Minibinder variants against a DUF4148 domain-containing protein

The target is a DUF4148 domain-containing protein from Pseudomonadota.

Target sequence: MKIKTLSILLCTILVTNIARADELHDKAMAATHDLQRAIDEMHVIQQEHGGEFGGHMARAEQLARQAEQERKVALEYYRAGHPGWQ

Starting binder sequence: IIPIVLKLQDILESAADGKISLKTGISQLKSIRSYLLRMRKSLRKELKAVEKNKKKNENAMKDMWTISIRQGQANMIIGGAEALIAALKAA

Here is the predicted structure of the unmutated complex.
């Protein structure tokens, strides 16, 4: 195999995988931010209007906090399964 | 990170085209590898620092995630540089 062919193939693979890692990072960071913002807003709503939603806003916040915990576990699972971070 | 990969490609192609010697190409690839090894060491130090302050830093999990992604990227490029060095030595 010629050196130029190896260069193109290897560099294409590297760029593709680096870009995929950047996309994963960006999407995970965006998901974290959006979920935390939603939790914070639901909490503020309850501080100001807590009894006005029949308990359903409190339940929604509880479920969102559980989802945030599962999101953290999912990221930890990814880290453990990907030796590149080691 | 991606500019580093493009530099690897440029070095290999310059050596293949005769614009630089094979010895020069290997030296430049080794220089990039050394830079990446230092970056990896720095990322390990940063990770330890973030883990030490985990309870006091509400953003610790975000920081650890970002560092982990950069460690993986650095390791991919180090592997690539090593493969290119081996290829030039075999030519």
């Amino acid at each position: 195999m010629k050196i130029k062919t190896l260069s193109i193939l290897l560099c294409t693979i590297l760029v593709t995988n680096i870009a995929r890692a950047d996309e994963l990072h960006d999407k995970a960071m965006a998901a974290t931010h959006d979920l935390q913002r939603a939790i914070d807003e639901m909490h503020v709503i309850q501080q100001e209007h807590g009894g006005e939603f029949g308990g359903h806003m409190a339940r929604a916040e509880q479920l969102a906090r559980q989802a945030e915990q599962e999101r953290k576990v999912a990221l930890e699972y990814y880290r453990a399964g990907h030796p590149g971070w080691q | 990170i991606i500019p580093i990969v493009l530099k690897l490609q440029d070095i290999l192609e310059s050596a293949a085209d005769g614009k630089i010697s094979l010895k020069t190409g290997i030296s430049q690839l080794k220089s990039i590898r050394s830079y990446l090894l230092r970056m990896r060491k720095s990322l390990r130090k940063e990770l330890k620092a973030v883990e030490k302050n985990k309870k006091k830093n509400e953003n610790a999990m975000k920081d650890m995630w970002t560092i982990s992604i950069r460690q993986g990227q650095a390791n991919m490029i180090i592997g690539g540089a090593e493969a290119l060095i081996a290829a030039l030595k075999a030519a």

All structures and binding outcomes described here are computed predictions, not measurements.

1. The first variant makes two replacements in the starting binder, V5L and I69V. V5, in helix 1, rests against target C11, L14 and V15, and I69, in helix 3, against target A21 and H25. The variant is predicted to bind more weakly, so the start remains the parent sequence. The prediction cannot place this binder reliably on the target, which leaves no contacts to interpret, and neither replacement can be blamed alone.

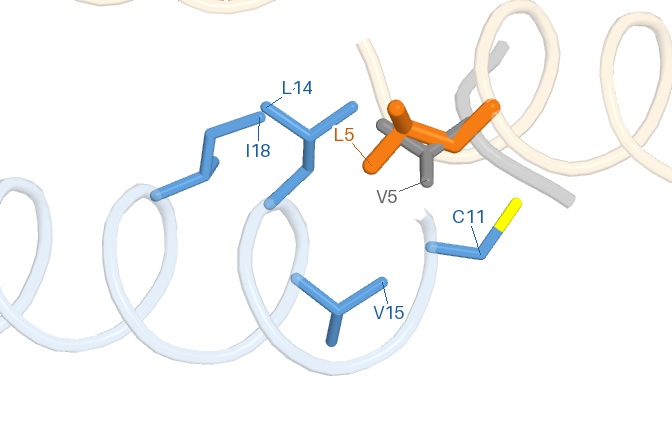
V5L beside target C11, L14, V15 and I18, with the old side chain in gray, the new one in orange and target residues in blue. Dashes in these pictures mark polar contacts in a single prediction; the discussion ignores those that don't recur across predictions.

2. Q71F replaces a helix 3 glutamine that lies against target W85 and hydrogen bonds to its backbone. Predicted binding is about the same, and the parent sequence is kept. The phenylalanine sits against target G84 instead, perhaps making up for the hydrogen bond its side chain cannot form.

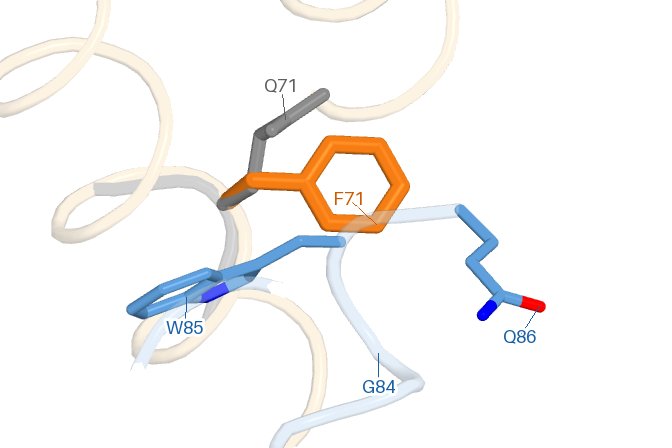
Q71F with target G84, W85 and Q86.

3. M76F changes a helix 3 methionine that touches target N17. The variant comes out level in the prediction and is set aside. The ring keeps that contact and reaches target I13 and L14, while binder Q71 loses its hydrogen bond to target W85. The gain and the loss may cancel.

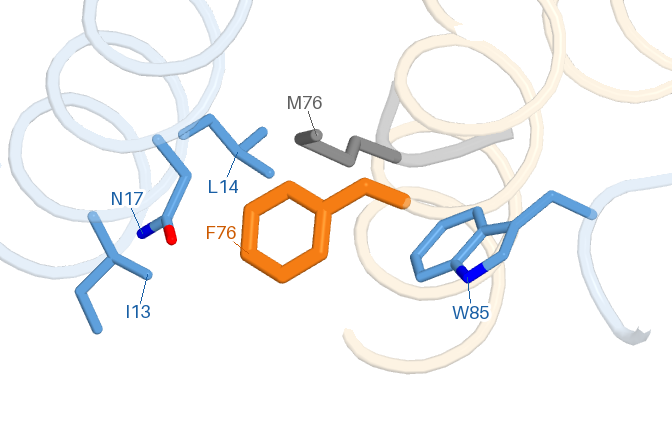
M76F with target I13, L14, N17 and W85.

4. K62D reverses the charge of a helix 3 residue lying against target M29 and T32. This variant is predicted to bind far more tightly and becomes the parent sequence. The aspartate forms a salt bridge with target R71 and a hydrogen bond with target T32. Replacing a positive charge near an arginine with a negative one probably explains much of the gain. Nearby contacts shift too, including a new backbone hydrogen bond from binder E58 to target K72.

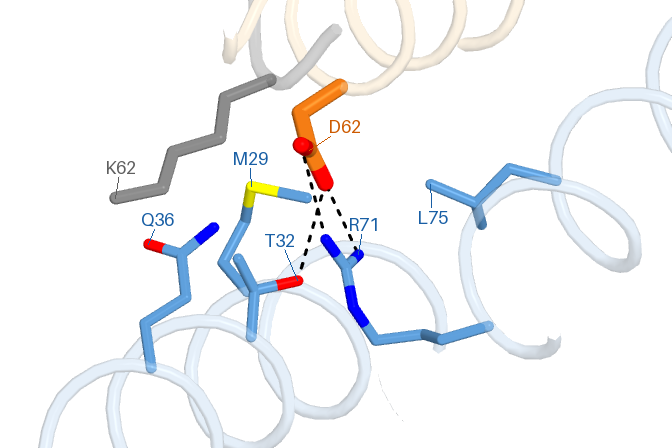
K62D with target M29, T32, Q36, R71 and L75.

5. Q73L replaces a helix 3 glutamine that contacts target I18 and A21 and hydrogen bonds to target D22 and the I18 backbone. The variant comes out behind in the prediction, so Q73 stays. Leucine preserves the nonpolar contacts but makes neither hydrogen bond. Binder R70 also loses its salt bridge to target D22, and binder I69 its contact with target A21. This site appears to need a polar group as well as bulk.

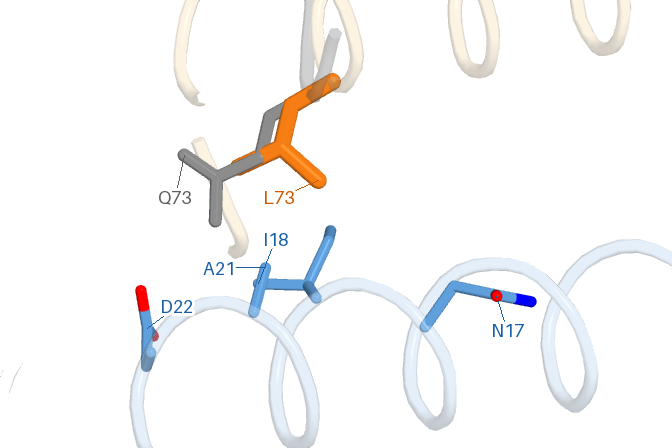
Q73L with target N17, I18, A21 and D22.

6. L12P and L84Y are made together. L12, in helix 1, meets target I3 and S7, and L84, in helix 3, meets target L6 and L10. The pair is predicted to bind about as well as the parent sequence and is not retained. Proline only grazes the old partners of L12, whereas tyrosine lies against target S7 and L10 and hydrogen bonds to the target backbone at S7 and C11. Proline tends to disturb helices, so a cost may mask a benefit, but the effects are not separated.

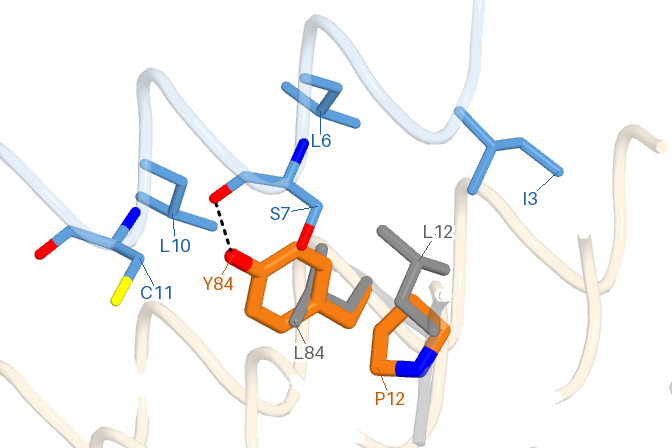
L12P and L84Y with target I3, L6, S7, L10 and C11.

7. Q71Y replaces the glutamine that, in the current parent sequence, rests on target W85 and Q86. The prediction shows little change, and the variant is dropped. Tyrosine contacts target G84 and W85, and binder S68 gains a hydrogen bond to the W85 backbone. Meanwhile, binder D62 loses its bond to target T32 and sits near the like charge of target E68, which may offset the gains.

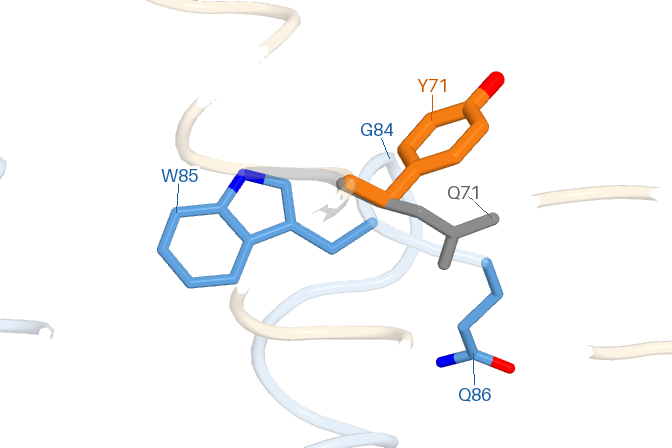
Q71Y with target G84, W85 and Q86.

8. M61E puts an acid in place of a helix 3 methionine touching target L75 and E76. It comes out even in the prediction, and M61 stays. The glutamate forms a salt bridge with target R79 but lies close to the negative target E76, and binder S68 loses its hydrogen bond to R79. Attraction and repulsion plausibly balance on this patch of mixed charge.

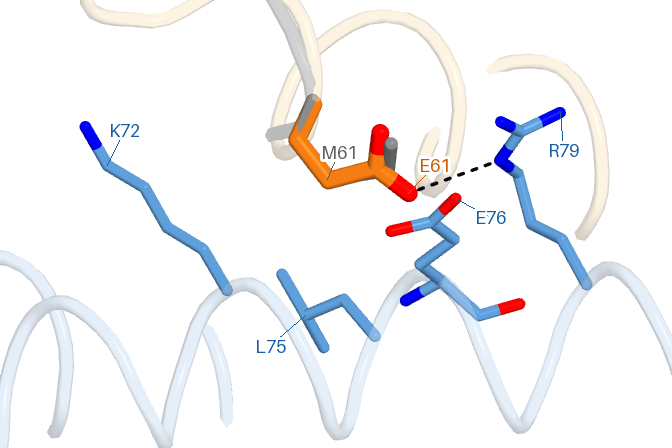
M61E with target K72, L75, E76 and R79.

9. N59Y changes a binder loop residue that only brushes target Q36. Predicted binding is essentially unchanged, so the parent sequence stands. Tyrosine both lies against Q36 and hydrogen bonds to it, and the contacts do not explain why this brings no benefit.

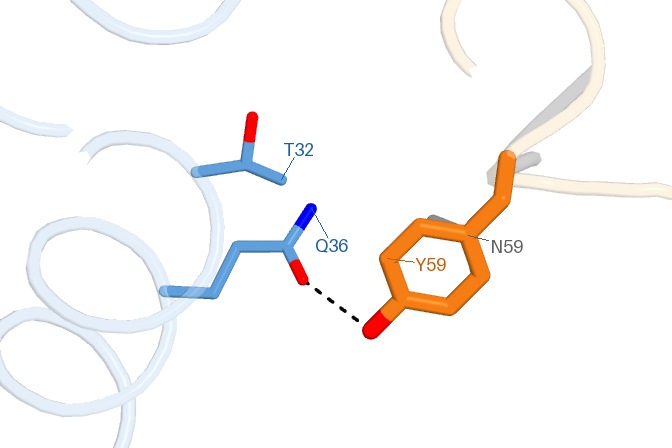
N59Y with target T32 and Q36.

10. I69T replaces the helix 3 isoleucine that now contacts target A21 and Y78. The variant is predicted to bind worse and is not kept. Threonine touches target A21, H25 and W85 but no longer Y78, and the bond from binder E58 to target K72 disappears. A smaller, more polar side chain probably suits this largely aromatic site less well.

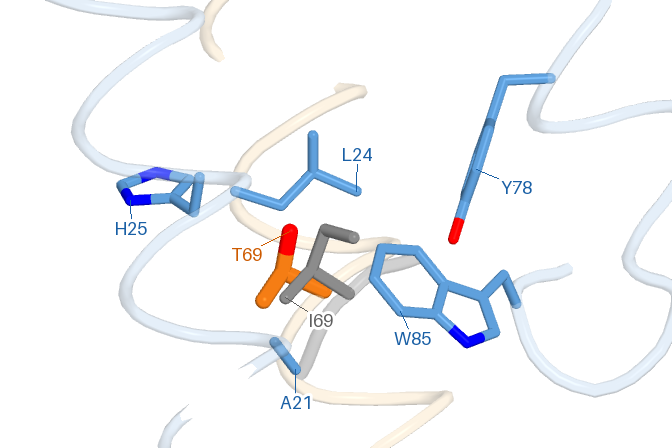
I69T with target A21, L24, H25, Y78 and W85.

11. Q71I puts a branched, nonpolar side chain where glutamine rests on target W85 and Q86. It comes out ahead in the prediction and joins K62D in the parent sequence. Isoleucine keeps both partners, while binder R44 and L47, in helix 2, now contact target Q86, and R44 hydrogen bonds to the target G84 backbone. Binder E58, M61 and D62 lose interactions, including the D62 bond to target T32. Since neither aromatic replacement helps, isoleucine's compact shape may be what matters, letting helix 2 settle against the target's terminal loop.

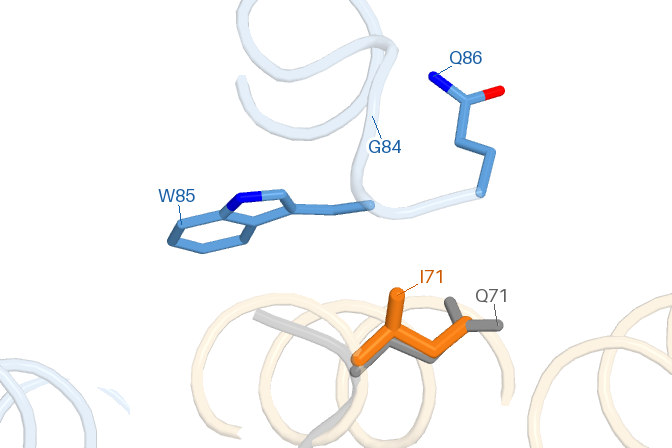
Q71I with target G84, W85 and Q86.

12. T66K replaces a helix 3 threonine that touches and hydrogen bonds to target H25. Binding is predicted to be weaker, and T66 is retained. Lysine stretches along target H25 and M29 without making the hydrogen bond, suggesting that a well-placed hydroxyl is worth more here than extra reach.

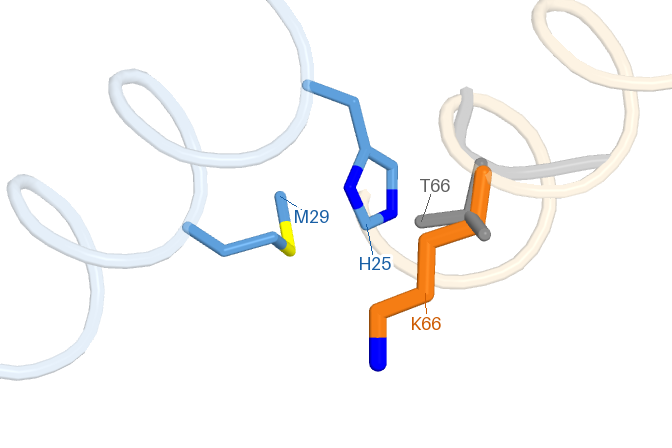
T66K with target H25 and M29.

13. L8I alters a helix 1 leucine in marginal contact with target L14. The variant is predicted to bind much like the parent sequence, which is kept. Isoleucine only skims target C11, so the position probably contributes little to the interface with either side chain.

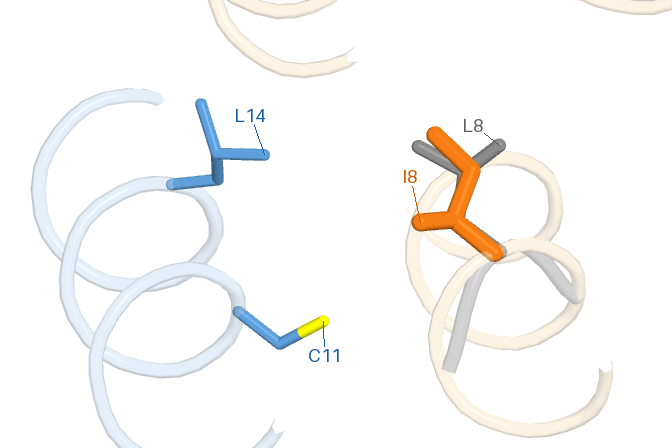
L8I with target C11 and L14.

14. N75Q lengthens a helix 3 side chain that hydrogen bonds to the backbone of target G84. The prediction is about level, and N75 stays. Glutamine makes the same bond, so either amide seems to serve, and the contacts gained by binder I2 and E58 bring no evident advantage.

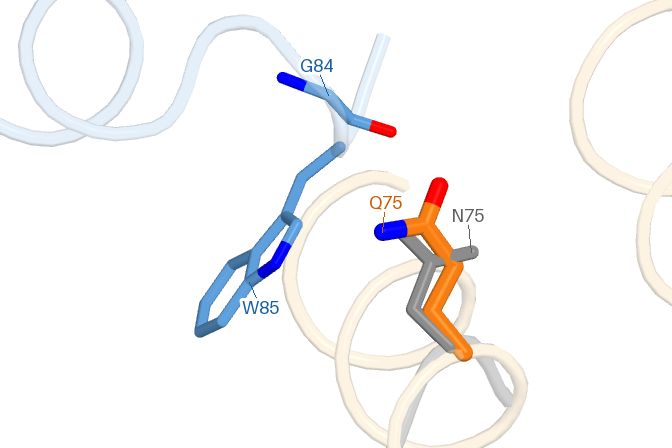
N75Q with target G84 and W85.

15. W65F shrinks a helix 3 aromatic residue surrounded by target L24, H25, A28, L75, Y78 and R79. The variant is predicted to bind better and becomes the parent sequence. Phenylalanine exchanges target R79 for M29 and keeps the other partners. Binder D62 now lies against target M29 and T32 and recovers its hydrogen bond to T32. The smaller ring may let this stretch of helix fit more closely.

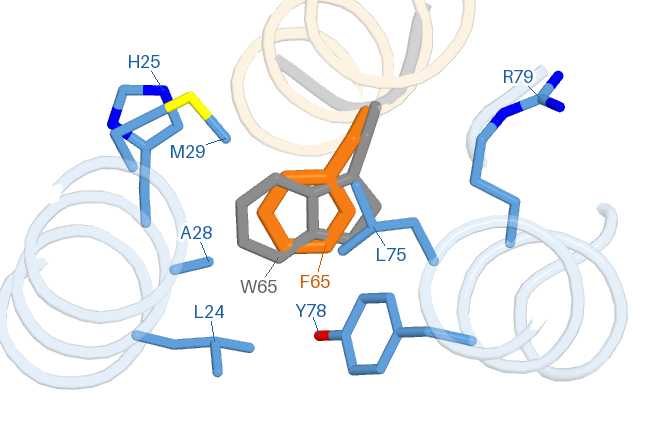
W65F with target L24, H25, A28, M29, L75, Y78 and R79.

16. L12T and A83I are made together. L12 contacts target I3 and S7, while A83, in helix 3, scarcely reaches target L10. The variant is predicted to bind more tightly, and both replacements are kept. Threonine retains only target S7, and isoleucine sits against target L10. Binder E13 and D17 gain contacts with target K4, as does binder L84 with target S7. Fuller nonpolar packing at L10 is a plausible contributor, but neither replacement is tested alone.

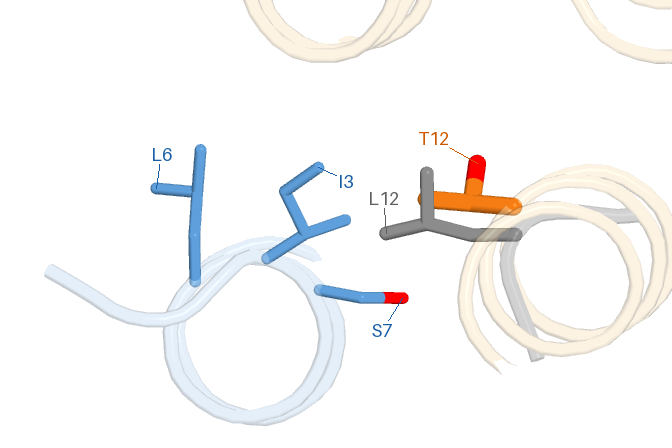
L12T with target I3, L6 and S7.

Variant 16 is the best design overall, carrying L12T, K62D, W65F, Q71I and A83I. It is predicted to bind far better than the start, and its interface is modelled with confidence.

Final binder sequence: IIPIVLKLQDITESAADGKISLKTGISQLKSIRSYLLRMRKSLRKELKAVEKNKKKNENAMDDMFTISIRIGQANMIIGGAEILIAALKAA

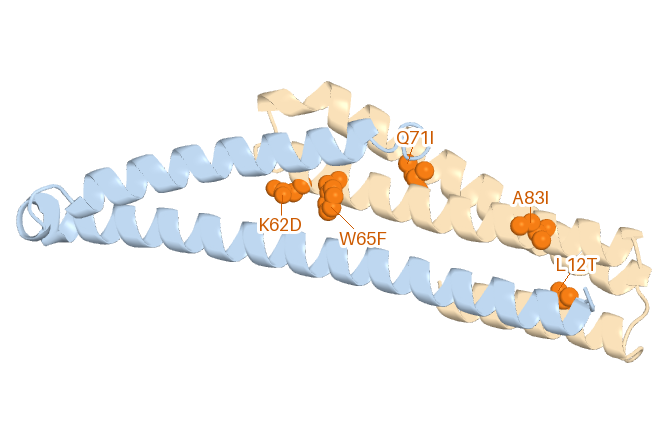
The final complex, with the target in pale blue, the binder in pale orange and side chains that differ from the start as orange spheres.

The predictions favor an interface carried mainly by binder helix 3. They prefer aspartate to lysine at position 62, facing target R71, and phenylalanine to tryptophan at 65. Isoleucine suits both 69, against target A21 and Y78, and 71, against target W85 and Q86. Hydrogen-bonding side chains are favored at 66 and 73, with threonine meeting target H25 and glutamine meeting target I18 and D22. Along the target's N-terminal stretch, binder T12 and I83 are favored as a pair.

The predictions argue against lysine at binder position 66, threonine at 69, leucine at 73, and V5L combined with I69V. Aromatic rings at 59, 71 or 76 and an acid at 61 make new contacts without improving predicted binding.